# Mutating a minibinder against a bacterial DUF302 domain-containing protein

Target sequence: MEYALKKETSLSYEEALQKLPELLKEQGFGVLTEIDVKETLKKKLDVDYDKYKILGACNPKFAYKALSNEPEVGVLLPCNVVVHEKDGKTMIMAFNPINIGQMSDNPTLKELGTEVKSAFEQIFAKIPG

Starting minibinder, 66 residues: SLTLREAAERVREDPANRAELNRFLRREAGGRVSPPLVDFLTASLTAAVINGNRYSEEAYLDMLRS

Structure prediction before any mutation:
Amino acid sequence: MEYALKKETSLSYEEALQKLPELLKEQGFGVLTEIDVKETLKKKLDVDYDKYKILGACNPKFAYKALSNEPEVGVLLPCNVVVHEKDGKTMIMAFNPINIGQMSDNPTLKELGTEVKSAFEQIFAKIPG
Amino acid sequence: SLTLREAAERVREDPANRAELNRFLRREAGGRVSPPLVDFLTASLTAAVINGNRYSEEAYLDMLRS
């Protein structure tokens, strides 16, 4: 089972980071937090890493539904969306939300995972290949 | 008085201020969002502050007002 949805994009790393919050917002997701992995690794360990940023995206409707049905699901939240640049290629990745439903026998969480995956598929469809 | 950012940054100074942050977020929500979502947002924001991650005050407020 793949844990990530992936799409290579013709956008630059910087362009992807500008466009993603807009696309996420169209599906009701706000970007709560971000981690610049390259910056963090350089600062904390003095090592060089690829341009790599993790966006913590959250849709309040989906988050409330998940947490109301199974509080433990909070360990999988928020939905991480990653932008990674290597060898001149930019990759956009997201946690595959079907895994939420596969880790639980709760029918509501299975349905929710499908709904979130559909939302991410719509977002990825608007990312230039 | 306090902005969300100011309330959150107090948690960095003293983790005991986490309860005050939760009360701040509940007031900002004004009953519009359920306690479990407010508790999640408190934990999320606390983690970002303690770990030194960037966070969006606007995004958190939008969540509370949804």

The site combined a target strand, from Val31 to Ile35, with a helical surface bearing Pro60, Tyr64 and Leu67 and a loop bearing Leu77 and Pro78. The binder presented its third and fourth helices, while Arg54 and Ser56, in the loop between them, formed backbone-to-backbone hydrogen bonds with target Glu34 and Leu32, respectively.

All structures and outcomes here were computed rather than measured. Each variant was made from, and compared with, the best design so far, called the parent.

## M63A

The M63A variant was predicted to form a tighter complex than the parent. In helix 4, Met63 had rested against target Cys58, Asn59 and Pro60, whereas alanine met only Pro60. The longer side chain may have crowded this surface. The mutation was carried forward.

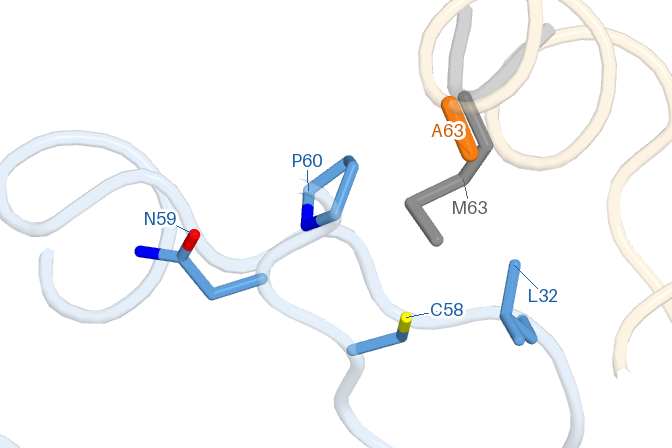
M63A beside target Leu32, Cys58, Asn59 and Pro60, with the old side chain gray, the new one orange and target residues blue. Each close-up shows one of several predicted models, with close polar atoms joined by dashes; the description keeps to bonds found in a majority of the models.

## Y60W

Modelled engagement of the target waned sharply with Y60W. Binder Tyr60, in helix 4, had packed against target Leu32 and Thr33, but the variant could not be placed reliably. The larger indole perhaps did not fit against the strand, and tyrosine stayed.

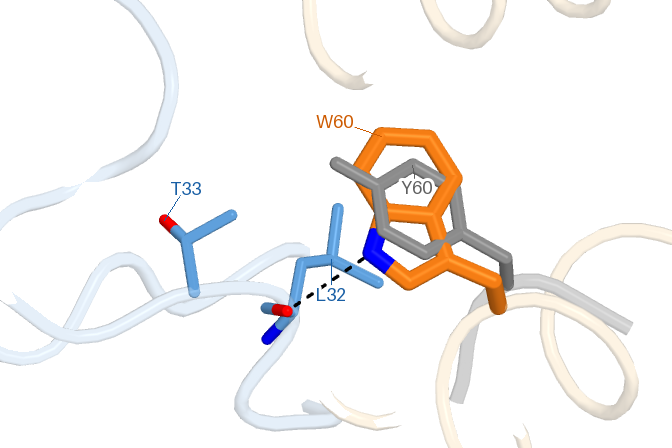
Y60W beside target Leu32 and Thr33.

## A63F

For the A63F variant, the predicted affinity declined. Phenylalanine kept alanine's contact with target Pro60 and added Leu32 and Cys58. As with methionine, wider contact brought no advantage, suggesting that this position suited a small side chain. Alanine was retained.

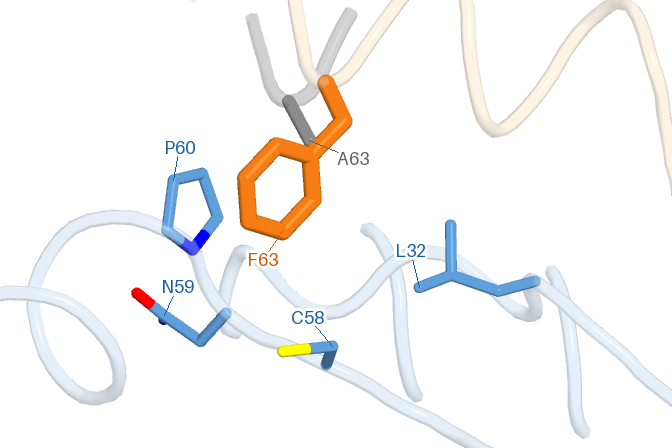
A63F with target Leu32, Cys58, Asn59 and Pro60.

## L41S

L41S gave a far worse predicted binder and was dropped. Leu41, in helix 3, had only grazed target Leu32, yet with serine no dependable pose emerged. So slight a contact does not explain the loss; leucine may have supported the binder's own fold.

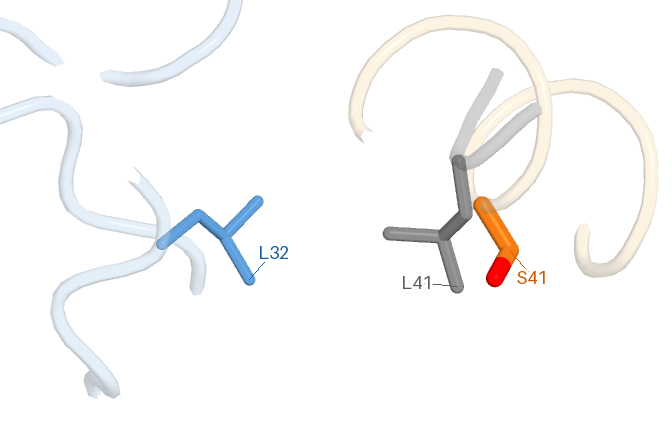
L41S overlaid on the parent's pose, near target Leu32.

## P36M

The P36M complex was computed to be about as tight as the parent's. In helix 3, methionine preserved proline's contact with target Leu67 and reached Ser68, while binder Ala63 lost its packing against target Pro60. Gain and loss may have cancelled, and the parent was kept.

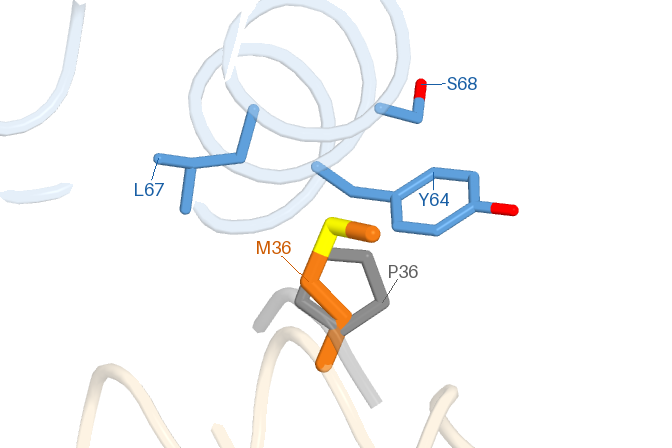
P36M with target Tyr64, Leu67 and Ser68.

## A59G

Predicted engagement fell steeply with A59G. Ala59, in helix 4, had sat against target Leu32, whereas glycine merely brushed Val31 and Leu32. Removing the methyl group probably cost both close packing and helix stability. Alanine remained.

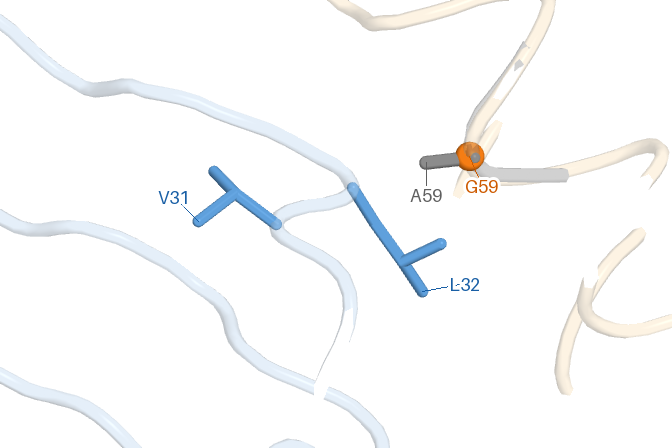
A59G beside target Val31 and Leu32.

## Y55R

For Y55R, the computed affinity declined greatly. Tyr55, in the binder's loop, had only skimmed target Leu32 and Thr33, but the arginine variant had no reliable placement. These contacts leave the result unexplained, although the ring might have braced the loop. The mutation was discarded.

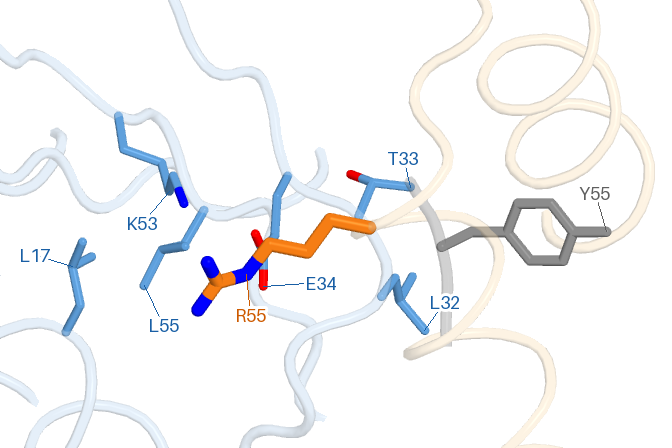
Y55R overlaid on the parent's pose, with target residues including Leu32, Thr33, Glu34 and Lys53.

## Y60E

Y60E produced a much poorer predicted binder and was set aside. Tyrosine's packing against target Leu32 and Thr33 gave way to an uncertain pose. A carboxylate is costly to bury beside leucine, and together with Y60W this suggested a need for both suitable size and a largely nonpolar surface.

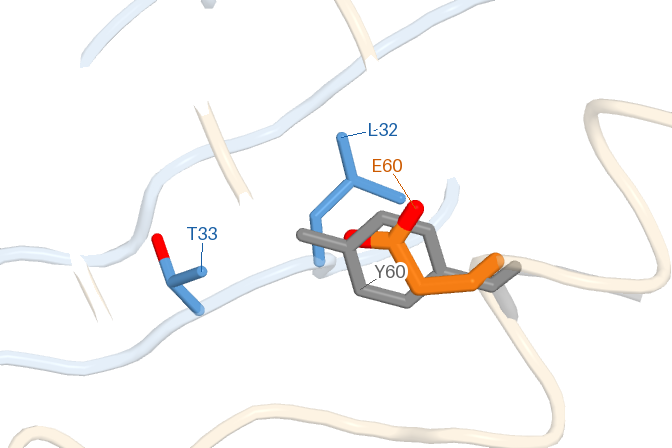
Y60E beside target Leu32 and Thr33.

## F40W

The F40W variant formed a tighter modelled complex than the parent. In helix 3, Phe40 had lain against target Leu67, Leu77 and Pro78. Tryptophan kept these partners, reached Leu32 and hydrogen-bonded to the backbone of target Gly74. Indole offers a broad face and an NH donor, which plausibly suited a hydrophobic patch edged by a carbonyl. F40W joined M63A in the parent.

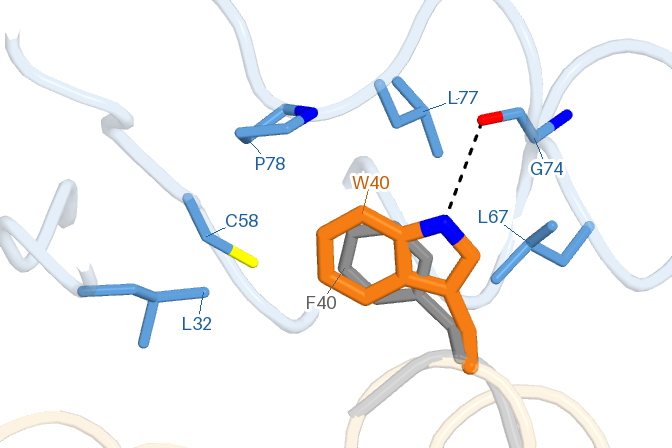
F40W among target Leu32, Cys58, Leu67, Gly74, Leu77 and Pro78.

## W40L+A48Y+Y55T

Computed engagement weakened greatly with W40L+A48Y+Y55T. In the parent, Trp40 had supplied broad packing and the bond to target Gly74, while Ala48 grazed target Thr33 and Tyr55 grazed Leu32 and Thr33. The variant lacked a trustworthy pose and was dropped. Losing the indole was a plausible cause, but the mutations' effects could not be separated.

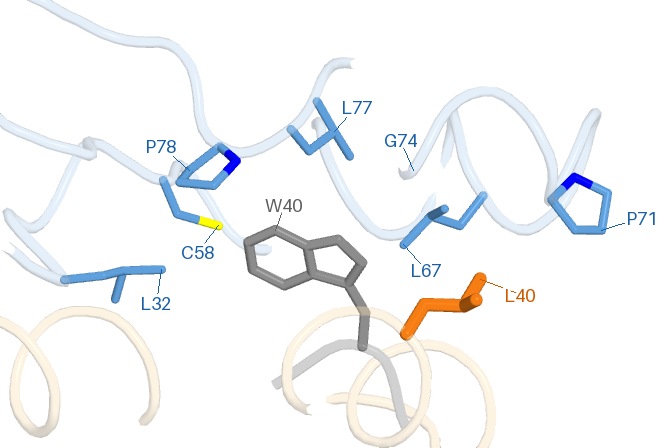
W40L with target residues including Leu32, Leu67, Gly74, Leu77 and Pro78.

## L37K

For L37K, the expected affinity declined. Leu37, in helix 3, had nestled against target Pro60 and Tyr64, whereas lysine made only glancing contact with these and Leu67. A branched hydrocarbon probably matched the two rings better than a flexible, charged chain. Leucine stayed.

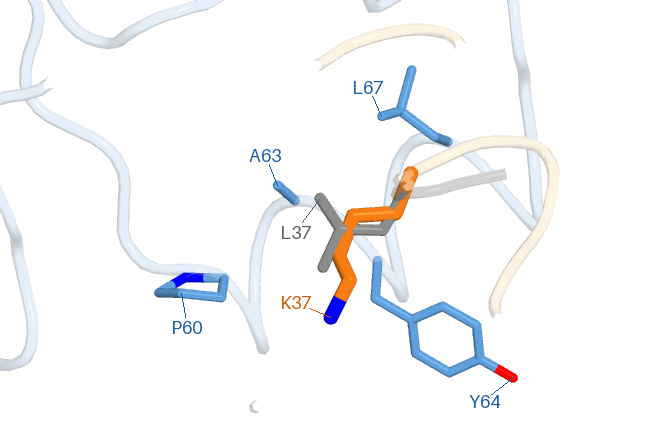
L37K with target Pro60, Ala63, Tyr64 and Leu67.

## S56W

S56W made a far worse binder in the prediction and was not kept. Ser56, in the loop, had shared a backbone hydrogen bond with target Leu32; with tryptophan, the binder's placement became uncertain. The bulky ring may have kept the backbones apart.

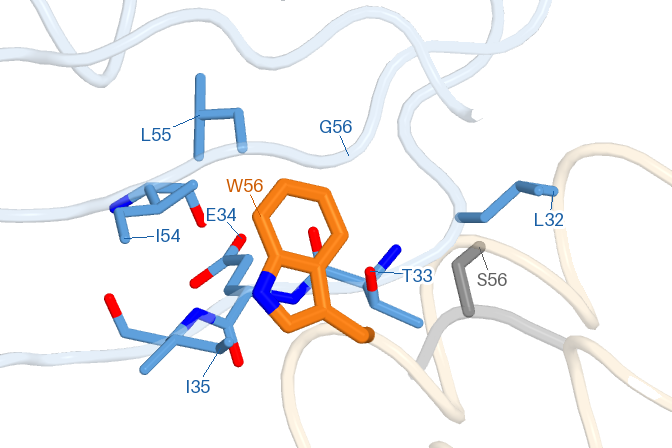
S56W overlaid on the parent's pose, near target Leu32 to Ile35 and Ile54 to Gly56.

## S56M

The S56M complex was predicted to be much looser than the parent's. No dependable pose remained to support the backbone bond to target Leu32. Even a flexible side chain seemed hard to accommodate here, and serine was retained.

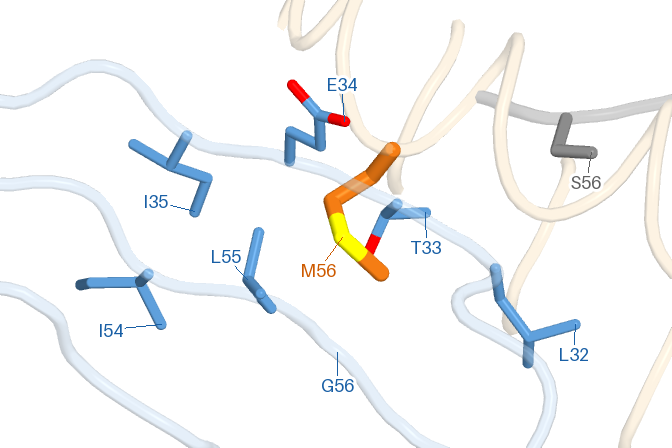
S56M overlaid on the parent's pose, near target Leu32 to Ile35 and Ile54 to Gly56.

## A48E

Modelled engagement waned markedly with A48E. Ala48, in helix 3, had scarcely reached target Thr33, whereas glutamate packed against it. The closer contact may have partly buried a charge without a compensating partner. The parent was unchanged.

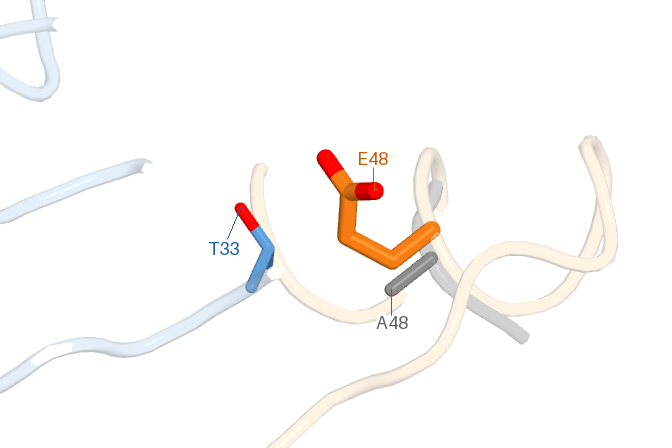
A48E beside target Thr33.

## L37N+S44R+A59F

For L37N+S44R+A59F, the predicted affinity dropped steeply. Binder Leu37 had packed against target Pro60 and Tyr64, and Ala59 against Leu32, which Ser44 of helix 3 lightly touched. The variant could not be positioned with confidence and was discarded. Crowding around Leu32 or lost nonpolar packing could have contributed, but no single mutation could be blamed.

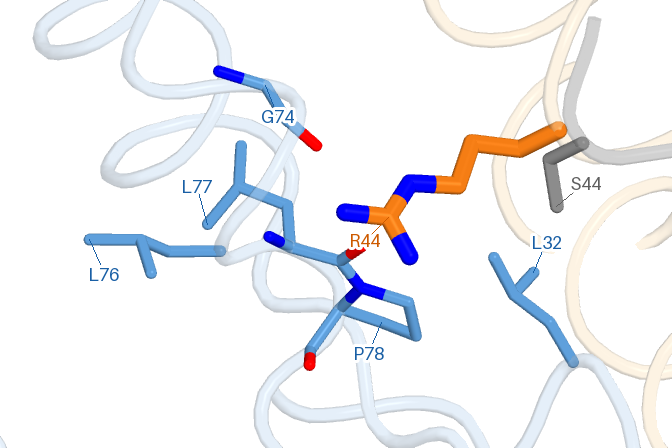
S44R overlaid on the parent's pose, with target Leu32, Gly74, Leu76, Leu77 and Pro78.

## S56I

S56I yielded a much weaker predicted binder, so serine stayed. The backbone pairing with target Leu32 again gave way to an uncertain pose. Aromatic, flexible and branched replacements had fared alike, suggesting that the loop needed serine's small size, its polarity or both.

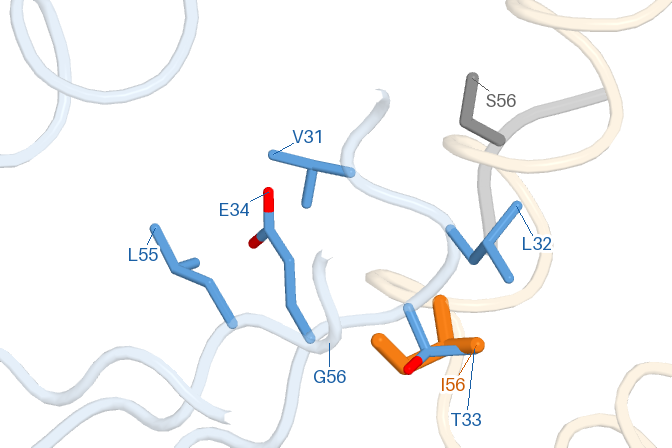
S56I overlaid on the parent's pose, near target Val31 to Glu34, Leu55 and Gly56.

## S34G+S44D+N53W

The S34G+S44D+N53W variant was predicted to form a far tighter complex than the parent and was adopted. At loop position 34, serine's packing against target Tyr64 dwindled to a light touch with glycine. Asp44 brushed target Thr33 and Pro78 as well as Leu32, and Trp53, in the later loop, lay against target Ile35 as asparagine had. Binder Pro36 also gained contact with target Ser68.

Tryptophan may have covered Ile35 more fully, and glycine may have let helix 3 settle differently. None of the mutations was tried alone, so the credit belonged to the set.

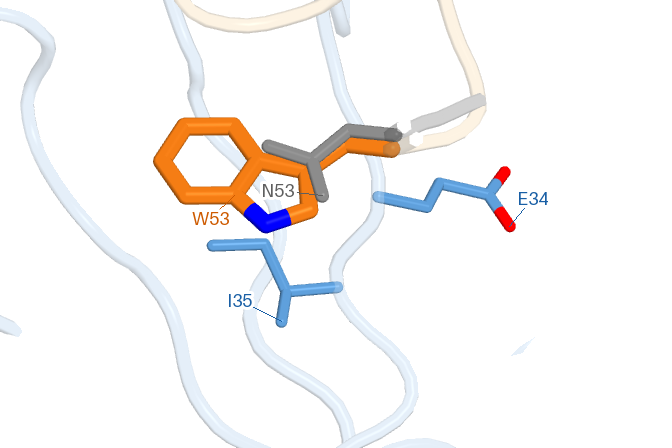
N53W beside target Glu34 and Ile35.

## S34G+F40W+S44D+N53W+M63A

The best design overall carried these mutations. It had a confidently modelled interface and was predicted to bind far better than the starting design.

Final sequence: SLTLREAAERVREDPANRAELNRFLRREAGGRVGPPLVDWLTADLTAAVINGWRYSEEAYLDALRS

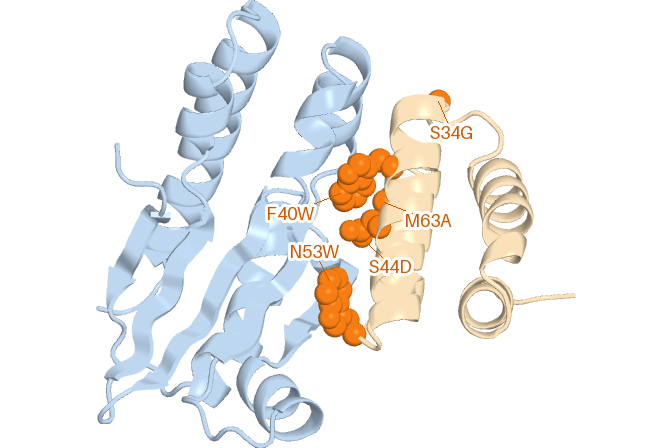
The final complex, with the target pale blue, the binder pale orange and side chains that differ from the start as orange spheres.

## What the target asks of a binder

The predictions favored nonpolar packing around target Leu32 and across the neighboring helical surface. On the binder, this meant tryptophan at position 40, covering target Leu67, Leu77 and Pro78 while bonding to Gly74, and leucine at 37 against target Pro60 and Tyr64. Alanine at 59 and tyrosine at 60 suited target Leu32, a small alanine did best at 63, and position 36 accepted proline or methionine.

Along the target strand, the predictions favored backbone pairing through binder Arg54 and Ser56. Trp53 against target Ile35 was favored in company with Gly34 and Asp44.

They disfavored larger hydrophobic residues at binder positions 56 and 63, glycine at 59, tryptophan or glutamate at 60, and lysine at 37. Light contact did not make a position free to change: Leu41, Ala48 and Tyr55 hardly met the target, yet the replacements tried singly there greatly weakened predicted binding.